# Fitting a minibinder to a Chitinophagaceae immunity protein

How do you cover a patch of aromatic and aliphatic side chains when charged and polar groups sit right beside it? Greasy surfaces benefit from being buried, while charges pay a price for leaving water. That is the problem posed by this site on immunity protein 51 of a polymorphic toxin system from Chitinophagaceae.

Target sequence: MERLSLEKETVHLDYTREGIPESVKNFRPNVFRDGDMYHCILGCDGDTAVFGSGNSIEEALLEWDHAYQDKMKK

Starting 90-residue minibinder: SEEERVKEVARRLIEAAENNDAKSIKEILKAYGGKFSVLEYLKEIAKLVPPQALSEIILLMMFVYLDSGEEEKAKEVEKIGKEILKIANQ

Every structure here is modelled, and each effect on binding comes from a computed score of the interface rather than from an experiment.

The binder faces the target mainly with helices 4 and 5. All changes are made in the binder, and each mutant is compared with the parent sequence, meaning the best design up to that point.

## 1. What does p.Gln52Asn/p.Phe63Met do to helix 4?

Binder Gln52 hydrogen-bonds to target Asn30, while binder Phe63 rests against target Thr48, Val50 and Lys71. The mutant is predicted to bind better and becomes the parent sequence.

Asn52 has no lasting contact, and Met63 keeps only target Thr48 and Lys71. Flexible methionine may fit more comfortably than a rigid ring, but this pair alone cannot show which change deserves the credit.

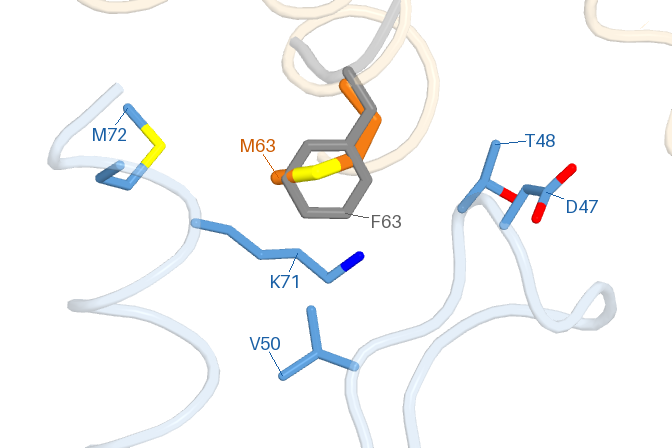
The p.Phe63Met change, with the old side chain in gray, the new one in orange and target residues including Thr48, Val50 and Lys71 in blue. Here and below, any dashes link polar atoms that lie close in one sampled model; the description keeps to bonds found in a majority of the models.

## 2. How does p.Ile25Phe fare in helix 2?

Binder Ile25 makes no consistent contact with the target. With phenylalanine in its place, predicted affinity increases, and the change is kept.

Phe25 does not engage the target either. Elsewhere, binder Ser55 trades packing against target Leu42 for Phe27, and binder Lys82 loses touch with that ring. The larger residue may adjust how the helices sit together, though the contacts offer no direct explanation.

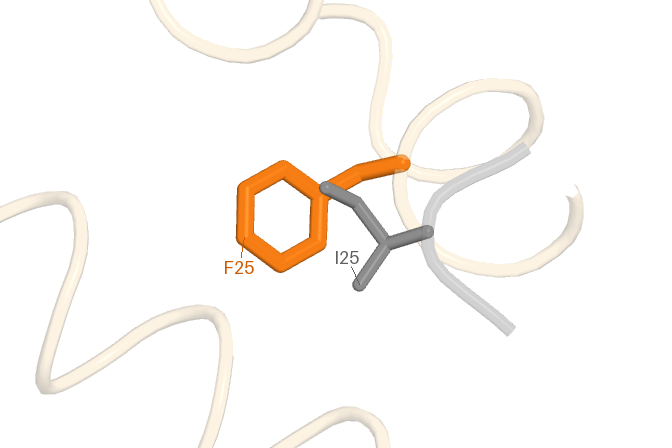
The p.Ile25Phe change, with no target residue near enough to be drawn.

## 3. What happens to the charges in p.Glu56Lys/p.Glu78Gln?

Binder Glu56 lies against target Gly43, and binder Glu78 hydrogen-bonds to target Tyr68 while touching Met72. Reversing one charge and removing the other ranks worse, so the parent sequence stays.

Both new residues keep those contacts. Binder Ala22 gains target Thr48, and binder Lys82 loses target Asn26. These small shifts explain little, but losing negative charge near the target's lysine-rich tail could be a cost.

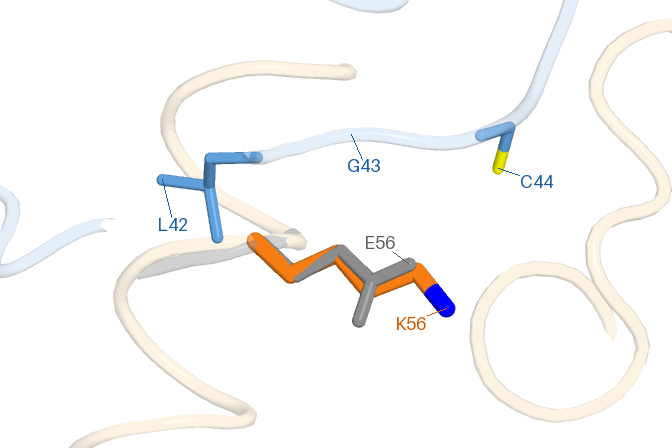
The p.Glu56Lys change beside target Leu42, Gly43 and Cys44.

## 4. How does the interface respond to p.Met62Arg?

Binder Met62, in helix 4, nestles among target Phe27, Tyr68 and Met72. Predicted affinity decreases sharply, and the change is dropped.

The mutant cannot be placed reliably on the target. The likely problem is that arginine brings a charge into a hydrophobic cluster that cannot replace its surrounding water.

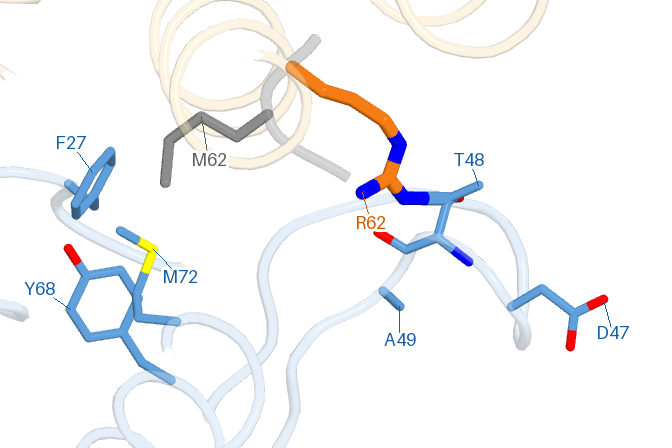
The p.Met62Arg change with target residues including Phe27, Tyr68 and Met72.

## 5. What comes of p.Lys82Ile in helix 5?

In the parent sequence, binder Lys82 leans on target Asn26. Isoleucine is predicted to be helpful and is carried forward.

Ile82 touches both target Asn26 and Phe27. Binder Glu78 also gains a salt bridge to target Lys74, and binder Asn89 a hydrogen bond to the backbone of target Asn26. A compact, branched hydrophobe probably suits the neighboring ring and helps seat the helix.

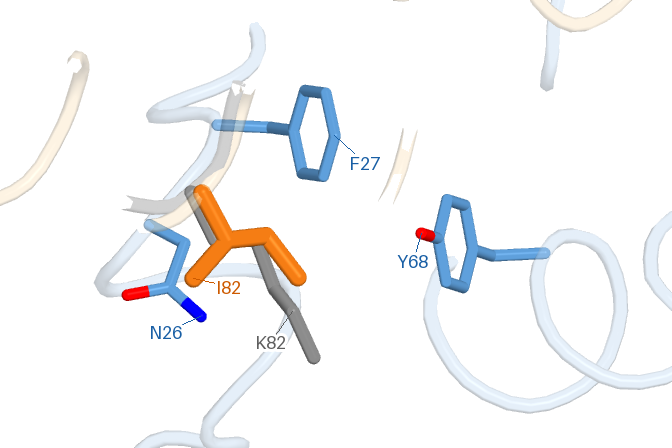
The p.Lys82Ile change beside target Asn26, Phe27 and Tyr68.

## 6. Does the hydroxyl of p.Ala22Ser matter?

Binder Ala22, in helix 2, only grazes target Asp45 and Thr48. The mutant ranks about level with the parent sequence and is not adopted.

Ser22 hydrogen-bonds to target Asp45 through both backbone and side chain, and binder Glu56 gains a bond to the backbone of target Cys44. Such bonds may merely replace those made with water.

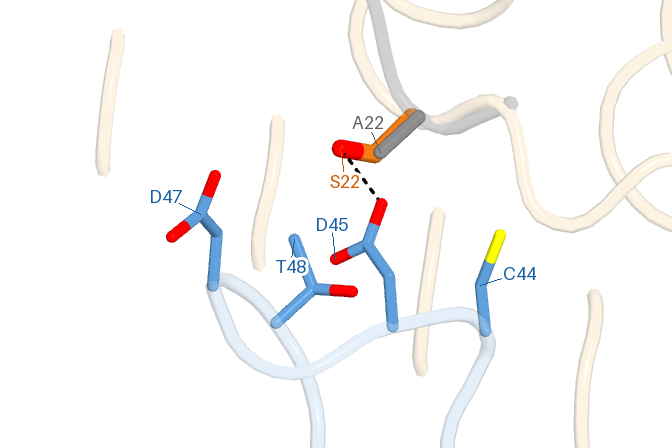
The p.Ala22Ser change near target Cys44, Asp45, Asp47 and Thr48.

## 7. Where does p.Asn20Ile/p.Leu66Trp lead?

Binder Asn20, in a loop, brushes target Cys44, and Leu66 in binder helix 4 just reaches target Lys71 and Met72. The pair is inferior by the score and is set aside.

Ile20 now sits against target Cys44, and Trp66 against target Met72 and Lys74. Among other shifts, binder Leu59 loses target Phe27. Bulk at the rim may disturb the center, though neither change can be singled out.

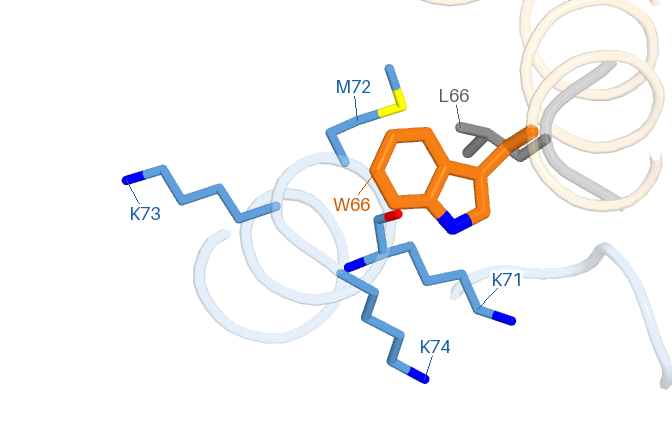
The p.Leu66Trp change beside target Lys71, Met72, Lys73 and Lys74.

## 8. What is the effect of p.Lys86Arg?

Binder Lys86, in helix 5, makes glancing contact with target Glu22 and Asn26. Predicted affinity is essentially unchanged, so lysine stays.

Arg86 forms a salt bridge with target Glu22 and a hydrogen bond with Asn26. Immobilizing a long, well-hydrated side chain may cost about as much as these bonds return.

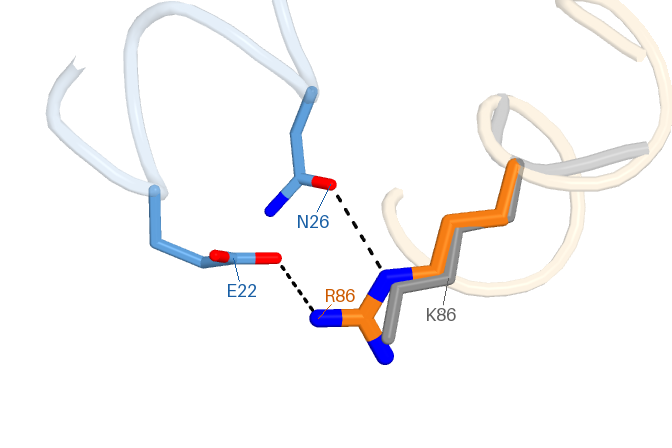
The p.Lys86Arg change with target Glu22 and Asn26.

## 9. How does p.Ile82Met/p.Leu85Phe suit helix 5?

Binder Ile82 and Leu85 both contact target Phe27, and the isoleucine also meets target Asn26. This mutant is predicted to bind worse and is discarded.

Met82 keeps only the ring, while Phe85 touches both target residues. Farther along, binder Asn89 loses its hold on target Asn26 and Arg28, suggesting that the reshaped pair nudges the end of the helix away.

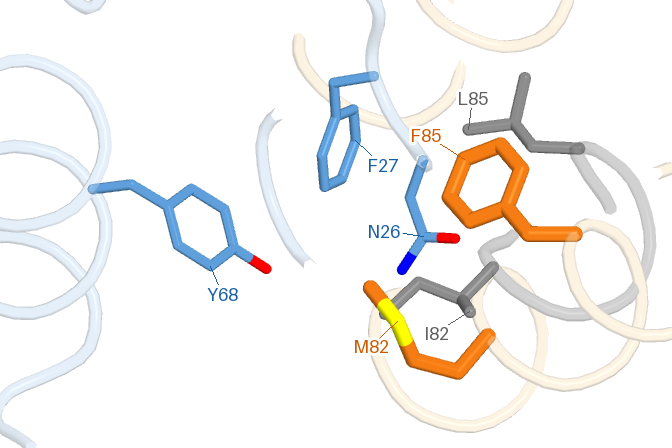
The p.Ile82Met/p.Leu85Phe changes near target Asn26, Phe27 and Tyr68.

## 10. What does an amide do in p.Ala22Asn?

Binder Ala22 is still at the fringe of target Asp45 and Thr48. Asparagine is predicted to be harmless but no improvement, and alanine remains.

Asn22 hydrogen-bonds to both, while binder helix 4 gains some contacts and loses others. As with serine, new polar bonds here seem to bring no net benefit.

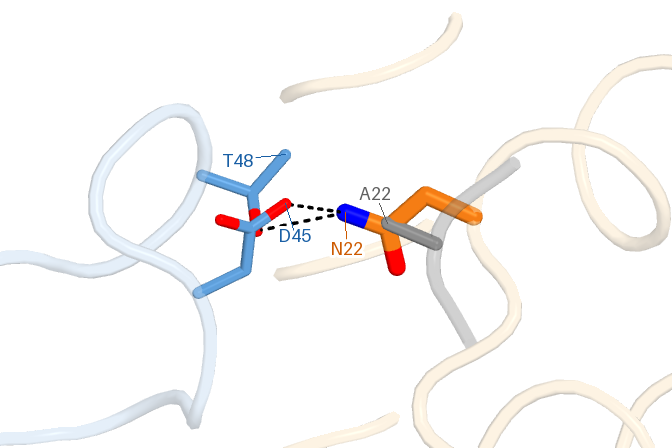
The p.Ala22Asn change beside target Asp45 and Thr48.

## 11. How does p.Ile58Arg play out?

Binder Ile58, in helix 4, presses against target Phe27. The arginine mutant ranks worse and is not kept.

Arg58 still touches the ring and hydrogen-bonds to the backbone and side chain of target Asn26. However, the binder shifts: its Leu59, Leu60 and Met62 lose target Phe27, Cys44 and Tyr68, respectively. Contacts gained elsewhere apparently do not repay that lost packing.

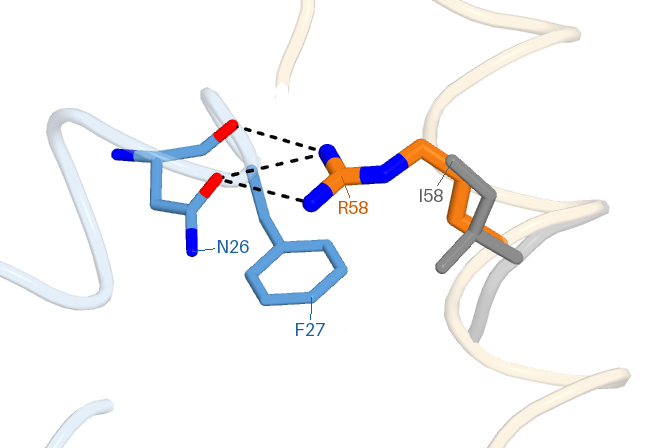
The p.Ile58Arg change with target Asn26 and Phe27.

## 12. What follows from p.Met62Trp/p.Glu78Val?

Binder Met62 contacts target Phe27, Tyr68 and Met72, while binder Glu78 engages target Tyr68, Met72 and Lys74. The combination is predicted to be very harmful and is rejected.

Trp62 meets target Lys71 and Met72 but neither aromatic ring. Val78 retains only target Met72, with no hydrogen bond or salt bridge. Either loss could matter, and their shares cannot be separated.

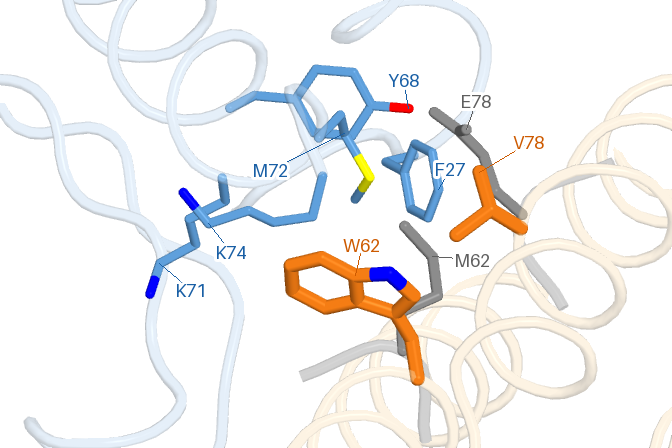
The p.Met62Trp/p.Glu78Val changes among target Phe27, Tyr68, Lys71, Met72 and Lys74.

## 13. How does p.Lys75Arg/p.Glu78Lys compare?

In helix 5, binder Lys75 skims target Met72, and binder Glu78 bonds to target Tyr68 and Lys74. Predicted affinity decreases, leaving the parent sequence in place.

Arg75 finds no stable partner, and Lys78 only brushes target Tyr68 and Met72. Putting a positive charge opposite target Lys74 is a plausible cause, although p.Lys75Arg may contribute.

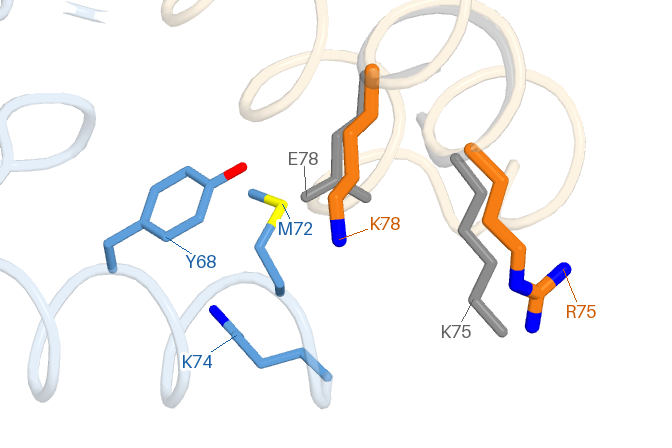
The p.Lys75Arg/p.Glu78Lys changes near target Tyr68, Met72 and Lys74.

## 14. What does p.Glu56Lys do alone?

Binder Glu56 rests on target Gly43. The charge reversal ranks about the same as the parent sequence and is not carried forward.

Lys56 keeps that contact, and binder Ala22 gains target Thr48. Charge seems unimportant here, which points to p.Glu78Gln as the likelier liability in mutant 3, although the parent sequence has since changed.

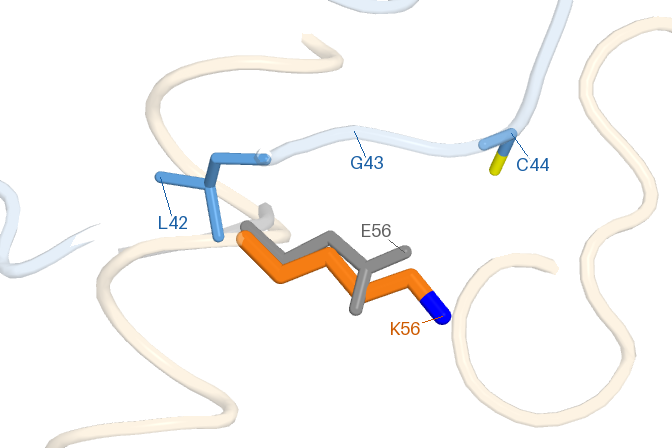
The p.Glu56Lys change with target Leu42, Gly43 and Cys44.

## 15. How does the loop take p.Asn20Asp?

Binder Asn20 lightly touches target Cys44. The mutant is predicted to bind about equally well, and asparagine is retained.

Asp20 makes the same faint contact. This position probably stays wet enough to accept a charge.

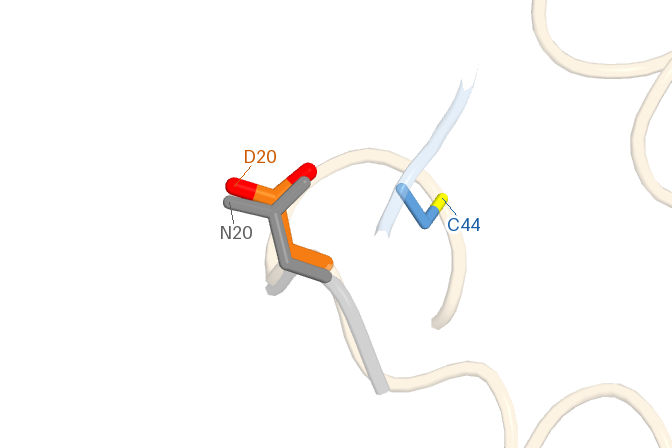
The p.Asn20Asp change beside target Cys44.

## 16. What about an acid in helix 4, with p.Leu59Asp?

Binder Leu59 is surrounded by target Phe27, Leu42, Val50 and Tyr68. The mutant ranks far worse, so leucine stays.

Of those partners Asp59 keeps only Leu42, though it forms a salt bridge with target Lys71. Binder Met62 also loses target Tyr68. An ion pair seems poor compensation for putting a carboxylate into a greasy hollow.

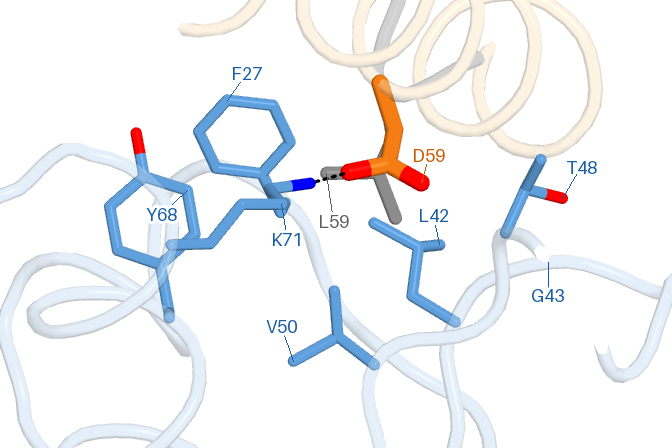
The p.Leu59Asp change among target residues including Phe27, Leu42, Val50, Tyr68 and Lys71.

## 17. What happens when p.Met63Phe restores the ring?

Binder Met63 lies along target Thr48 and Lys71. The reversion is predicted to be harmful, and methionine is kept.

Phe63 regains target Val50, but binder Leu59 loses target Phe27, so the ring may interfere with neighboring packing. This isolated comparison supports a role for methionine in the gain seen with mutant 1.

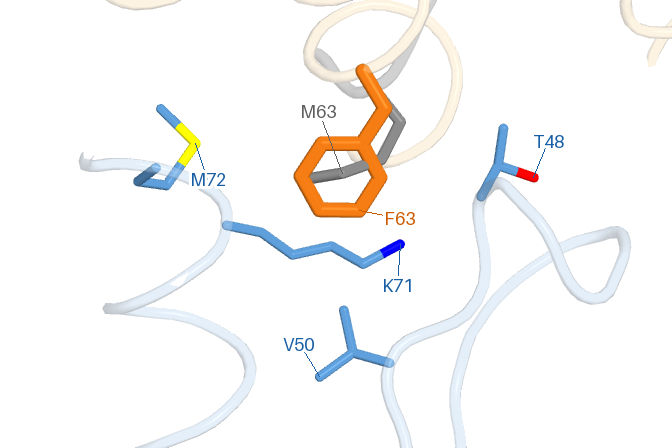
The p.Met63Phe change beside target Thr48, Val50, Lys71 and Met72.

## 18. What results from p.Glu78Val/p.Ile82Arg?

Binder Glu78 reaches target Tyr68, Met72 and Lys74, and binder Ile82 covers target Asn26 and Phe27. The mutant is far inferior by the score and goes no further.

No trustworthy bound arrangement emerges, so there are no new contacts to interpret. Losing the glutamate's bonds and placing a charge beside target Phe27 could both contribute.

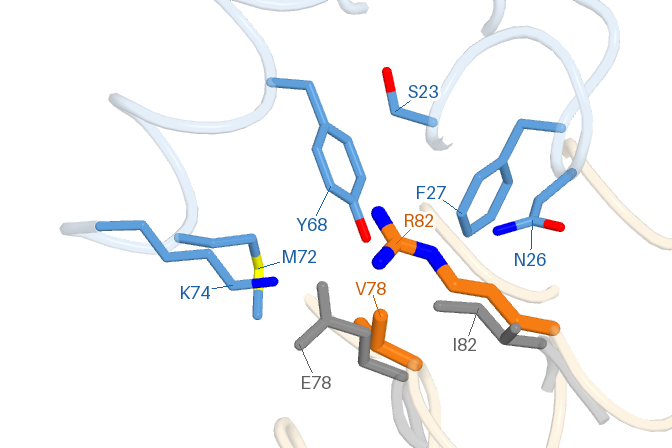
The p.Glu78Val/p.Ile82Arg mutant laid onto the earlier design's pose, near target residues including Asn26, Phe27, Tyr68 and Lys74.

## 19. Does length matter in p.Glu78Asp?

Binder Glu78 hydrogen-bonds to target Tyr68, touches Met72 and pairs with Lys74. With the shorter acid, the design is predicted to bind worse, and glutamate stays.

Asp78 keeps target Tyr68 and Met72 but loses the salt bridge, and binder Leu59 loses target Tyr68. Together with the glutamine mutant, this suggests that both reach and negative charge count.

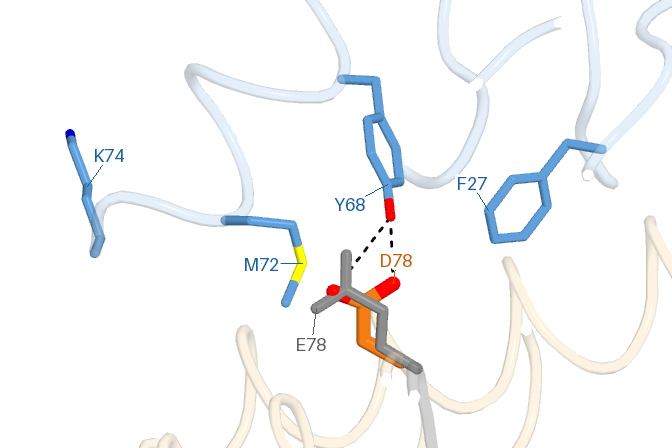
The p.Glu78Asp change with target Phe27, Tyr68, Met72 and Lys74.

## What this target wants from a binder

The best design comes from mutant 5 and carries p.Ile25Phe/p.Gln52Asn/p.Phe63Met/p.Lys82Ile. It ranks far better than the start, and its interface is modelled with confidence.

Final sequence: SEEERVKEVARRLIEAAENNDAKSFKEILKAYGGKFSVLEYLKEIAKLVPPNALSEIILLMMMVYLDSGEEEKAKEVEKIGIEILKIANQ

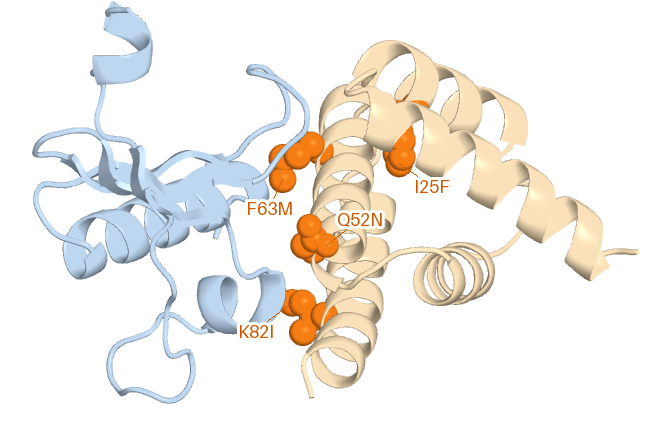
The whole final complex, with the target in pale blue, the binder in pale orange and side chains that differ from the start as orange spheres.

The predictions favor a hydrophobic center built from moderately sized side chains. Binder Ile58, Leu59, Met62, Ile82 and Leu85 gather around target Phe27, whose backbone hydrogen-bonds to binder Ser55. Between them, binder Leu59 and Met62 also cover target Leu42, Val50, Tyr68 and Met72. Methionine is preferred to phenylalanine at binder position 63, whereas phenylalanine beats isoleucine at position 25, away from the contact surface.

The polar position with the clearest preference is binder 78, where the predictions favor glutamate, an acid long enough to reach both target Tyr68 and Lys74. Polar swaps at binder positions 20, 22, 56 and 86 leave predicted affinity about where it was, even when they add bonds.

The main thing to avoid is charge in the center, especially at binder positions 59 and 62, but also at 58 and probably 82. Larger aromatics at 62, 66 and 85 also appear in poorer mutants, though always alongside another change. In these predictions, preserving the fit around target Phe27 and Tyr68 appears to matter more than adding contacts at the rim.